The surface that this nanobody covers is built mainly from helices, with a short stretch of strand and a loop at their edges, and it mixes aromatic and aliphatic side chains with charged ones. It belongs to a BEN domain-containing protein from the spider Araneus ventricosus. All structures and effects on binding described here are computational predictions, not experimental measurements.

Target sequence: MELAPGIFIKKDQWLKIASSKTMTVSRLTRNLAVSLWGSETLKGRCVTGTACRRFKKNGIEAKRALTPIKVDAVQNGLRFWLSEHQKKEEQEVLKLASTSTVMKMLSDKIMDLSKQQKNNL

Starting nanobody: QVQLVESGGGSVQAGGSLRLSCAASGYTDNVVRMGWFRQAPGKEREGVAALSLFSGSTYYADSVKGRFTVSLDNAKNTVYLQMNSLKPEDTALYYCAARRFSYGVLRSFEGYDYWGQGTQVTVSA

Numbering runs sequentially along each chain, without an antibody scheme. Each trial is compared with the best design so far, called the parent sequence, and all substitutions are in the binder.

The first trial combines T28W in CDR1 with S57D in CDR2, and the variant ranks worse. In the parent sequence, Thr28 has no steady contact, while Ser57 hydrogen-bonds to the backbone of the target's Glu84 and rests against its Lys87. The variant cannot be placed reliably, and neither substitution can be singled out.

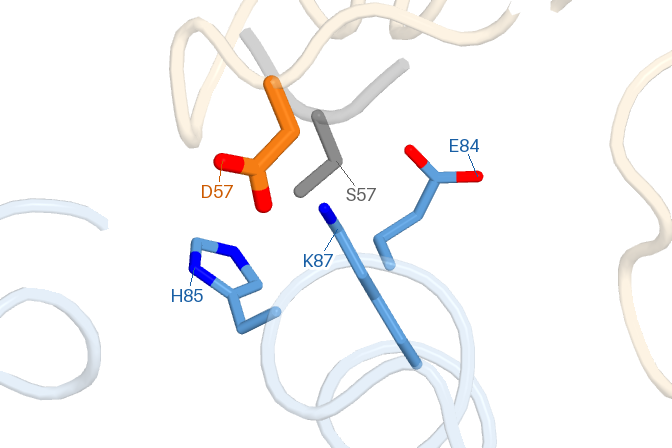
S57D beside the target's Glu84, His85 and Lys87, with the old side chain gray, the new one orange and target residues blue. Dashes in these pictures mark polar contacts in a single prediction; the text goes by what most predictions agree on, which may be fewer bonds.

With F54L in CDR2 and F101P in CDR3, predicted binding is reduced. Phe54 lies against the target's Met1, Lys11, Trp14 and Phe80, and Phe101 against its Met1, Leu3 and Phe80. Removing both rings plausibly strips much of the cover from this largely nonpolar patch, and no clear binding mode emerges.

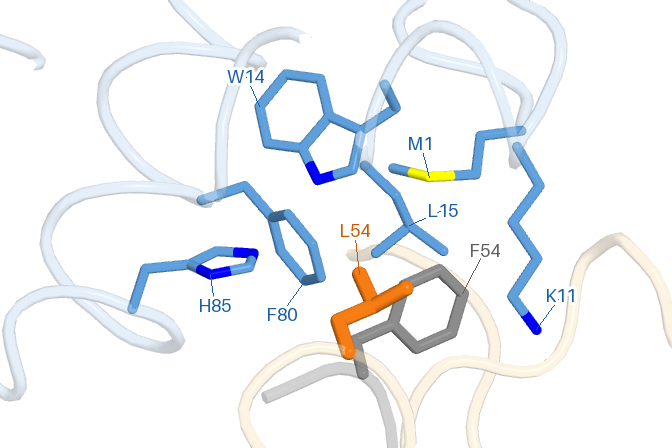
F54L with the target's Met1, Lys11, Trp14, Leu15, Phe80 and His85.

S52H, in CDR2, is disfavored by the calculation. Ser52 hydrogen-bonds to the target's Glu84, and a bulky imidazole may not fit where that small hydroxyl sits, although the model is too uncertain to show this.

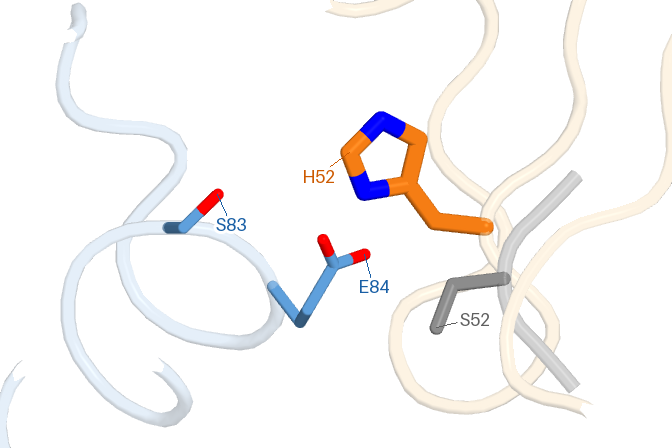
S52H near the target's Ser83 and Glu84.

F54L alone is predicted to bind more weakly. Leucine keeps the nonpolar character of Phe54 but lacks its flat face, and may fit poorly beside the target's Trp14 and Phe80. The complex is left ill defined even with Phe101 intact.

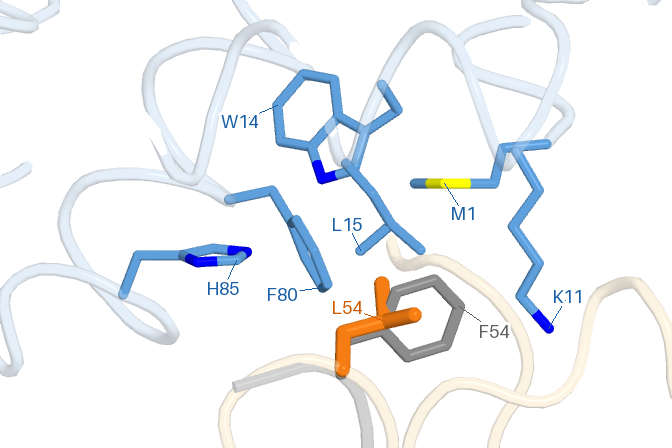
F54L among the target's Met1, Lys11, Trp14, Leu15, Phe80 and His85.

The next trial pairs F54S with S57D and ranks far better. Ser54 hydrogen-bonds to the target's Trp14 and His85 and touches its Phe80, so a site that looked suited to a ring also offers polar partners, which leucine's side chain could not use. Asp57 gives up serine's bond to the Glu84 backbone and forms a salt bridge with Lys87.

The interface also shifts elsewhere. The binder's Asn30 bonds to the backbone of the target's Glu2, the backbone of Val31 bonds to Lys11, and Ser52 fits more closely against Glu84. Meanwhile the binder's Thr58 loses its backbone bond to Lys87, Tyr59 its packing there, and Arg99 its salt bridge to Glu84. The credit belongs to the two substitutions jointly, and both enter the parent sequence.

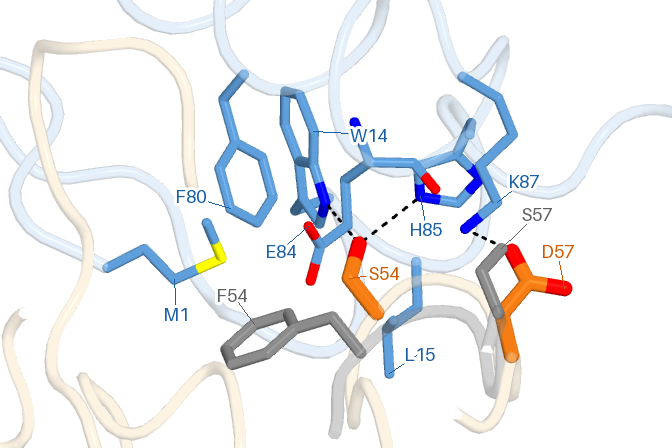
F54S and S57D with the target's Met1, Trp14, Leu15, Phe80, Glu84, His85 and Lys87.

Predicted binding is reduced by S55T in CDR2. Threonine still touches the target's Glu84 and His85 but loses serine's hydrogen bond to the Glu84 backbone, perhaps because the added methyl group turns the hydroxyl away. A new contact between the binder's Asn30 and the target's Glu2 does not compensate.

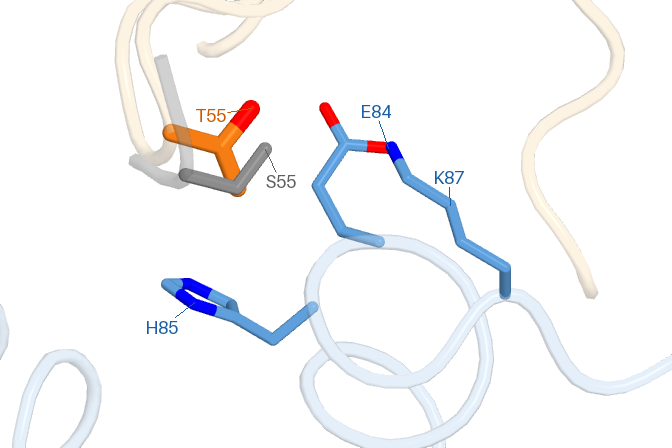
S55T beside the target's Glu84, His85 and Lys87.

L53S and D57E, both in CDR2, together rank far worse. Leu53 only grazes the target's Lys11 and Leu15, whereas Asp57 holds the salt bridge to Lys87. Glutamate keeps the charge but may reach too far, or Leu53 may support the loop's shape. With no dependable model of the complex, the cause stays open.

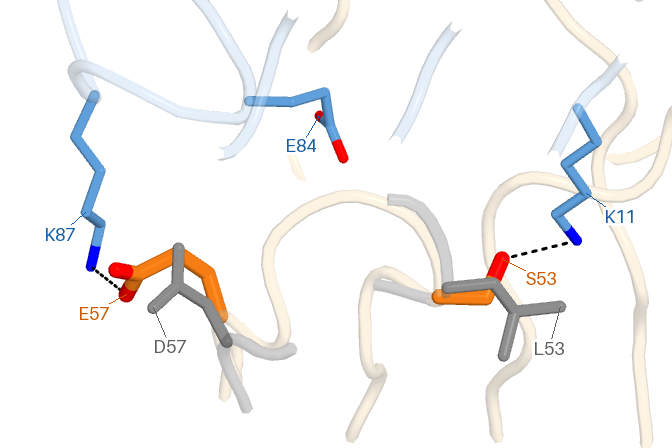
D57E and L53S with the target's Lys11, Glu84 and Lys87.

When T28W is tried alone, predicted binding is essentially unchanged. Thr28 brushes the target's Lys11, and Trp28 hydrogen-bonds to it through the backbone, which requires no particular side chain. The indole seems to add little, and the parent sequence keeps threonine.

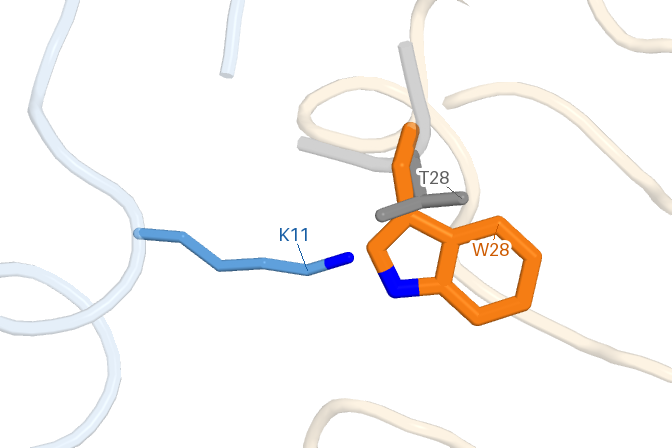
T28W near the target's Lys11.

The CDR2 pair S52D and Y59N is strongly disfavored by the calculation, which finds no settled arrangement for the two proteins. In the parent sequence, Ser52 hydrogen-bonds to the target's Glu84, and Tyr59 now does so to Lys87. Aspartate would put a negative charge beside Glu84, and asparagine may be too short to reach Lys87.

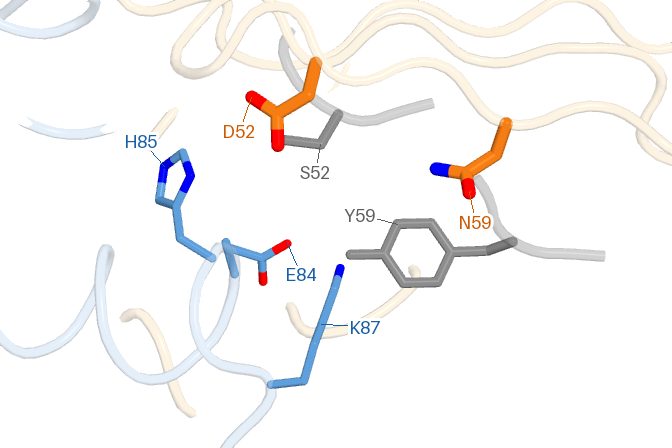
S52D and Y59N with the target's Glu84, His85 and Lys87.

In CDR3, S102Y with L106S is predicted to bind much more weakly. Ser102 lies at the fringe of the target's Phe80, while Leu106 leans on that ring and bonds through its backbone to Ser83. Crowding by tyrosine or loss of leucine's nonpolar surface could be responsible, but the variant's placement is too uncertain to tell.

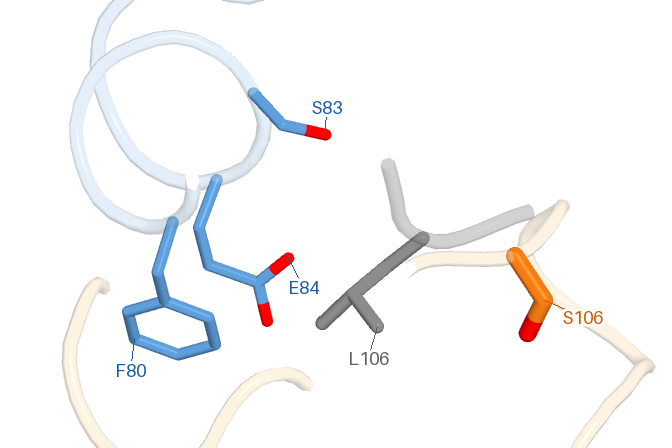
L106S, overlaid on the parent's pose, with the target's Phe80, Ser83 and Glu84.

Y59Q ranks far worse, with no trustworthy model of the bound state. Glutamine can form hydrogen bonds, so polarity alone appears insufficient. The reach and rigidity of Tyr59 may be what bring its hydroxyl to the target's Lys87.

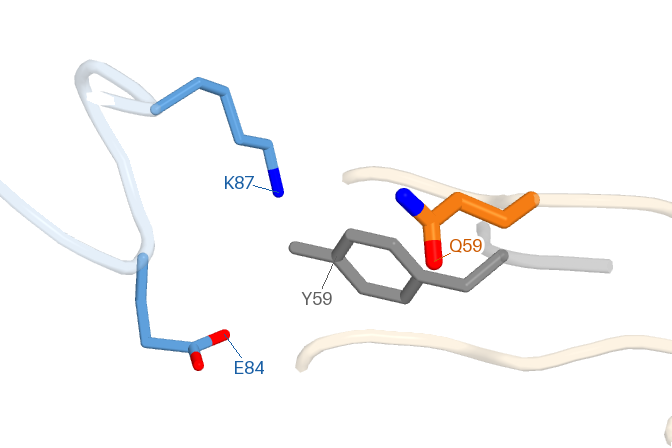
Y59Q near the target's Glu84 and Lys87.

Predicted binding is sharply reduced by R33N in CDR1. Arg33 forms a salt bridge with the target's Glu84, which a short, neutral asparagine cannot replace. The variant finds no definite position on the target, suggesting that this charge pair anchors the interface.

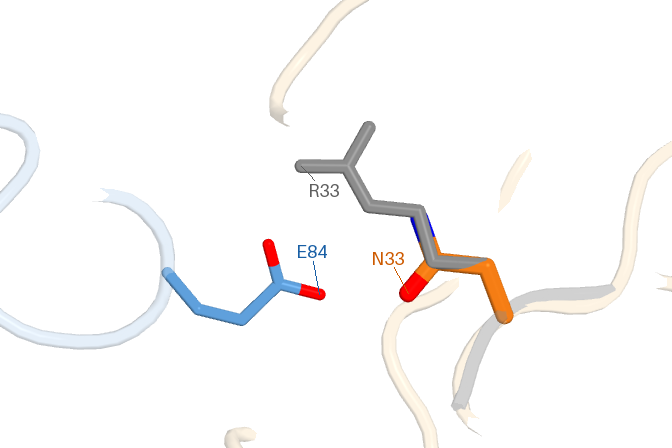
R33N, overlaid on the parent's pose, with the target's Glu84.

S52L together with Y59F is strongly disfavored by the calculation. Each removes a hydroxyl, one bonded to the target's Glu84 and the other to its Lys87. Both charged groups would face nonpolar neighbors, though the resulting structure is too doubtful to confirm this.

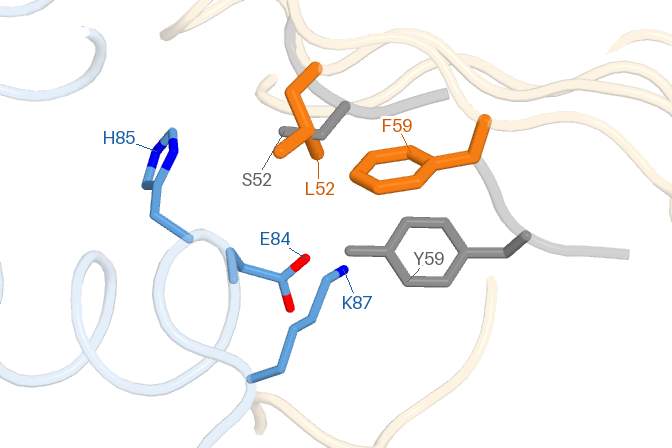
S52L and Y59F with the target's Glu84, His85 and Lys87.

S52L by itself also ranks far worse and leaves the binding mode unresolved. It is enough to account for the preceding result, so the effect of Y59F remains unknown. Histidine and leucine are each disfavored at position 52, as is aspartate within a pair, which suggests that the target's Glu84 needs a small, neutral hydrogen-bond donor here.

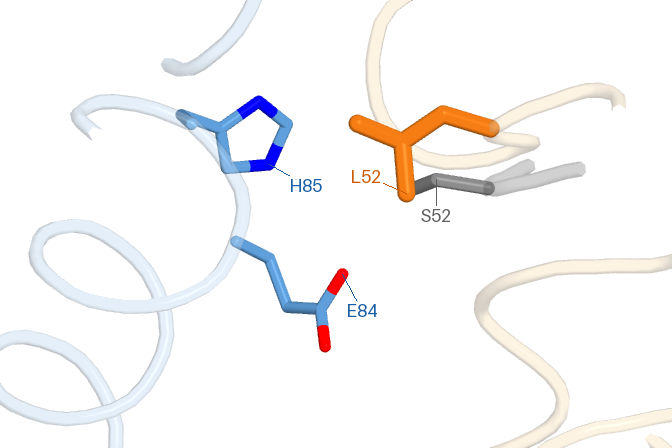
S52L beside the target's Glu84 and His85.

With Y103S in CDR3, predicted binding is improved. Tyr103 touches the target's Ala4 and Asn76, whereas Ser103 touches Asn76 and Arg79, and the binder's Leu106 loses contact with Phe80. A small polar side chain may settle more easily against this polar part of the helix, but the contacts alone do not explain the gain. The substitution is retained.

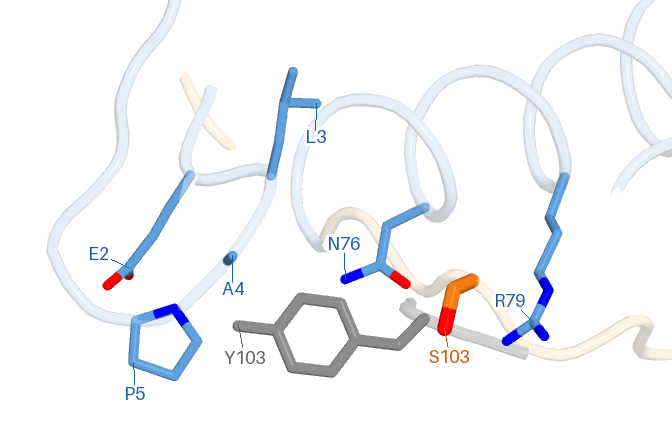
Y103S with the target's Glu2, Leu3, Ala4, Pro5, Asn76 and Arg79.

The best design overall carries F54S, S57D and Y103S. It is predicted to bind much more tightly than the starting nanobody, and its interface is modelled with moderate confidence.

Final nanobody: QVQLVESGGGSVQAGGSLRLSCAASGYTDNVVRMGWFRQAPGKEREGVAALSLSSGDTYYADSVKGRFTVSLDNAKNTVYLQMNSLKPEDTALYYCAARRFSSGVLRSFEGYDYWGQGTQVTVSA

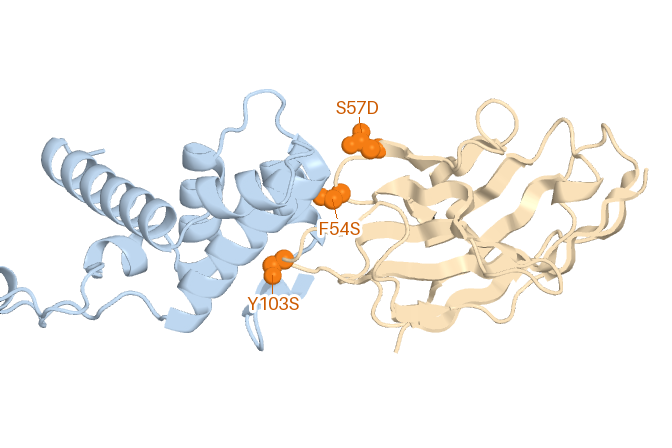
The final complex, with the target pale blue, the binder pale orange and the side chains that differ from the start as orange spheres.

The predictions favor a binder that gives precisely placed partners to the target's Glu84 and Lys87. Glu84 is best served by arginine at binder position 33 and serine at 52, and Lys87 by aspartate at 57 and tyrosine at 59. Alongside that aspartate, serine is favored at 54, where it bonds to the target's Trp14 and His85. Serine is also preferred at 55, next to His85, and at 103, next to Asn76 and Arg79.

Nonpolar contacts complete the modelled interface, though their individual worth is untested: the binder's Val32 and Phe101 cover the target's Phe80, Phe101 also meets Met1 and Leu3, and Val105 meets Glu90 and Val93. The calculations argue against bulk at 52, leucine at 54, threonine at 55, and trading Arg33 or Tyr59 for an amide side chain, while a larger residue at 28 brings no predicted benefit.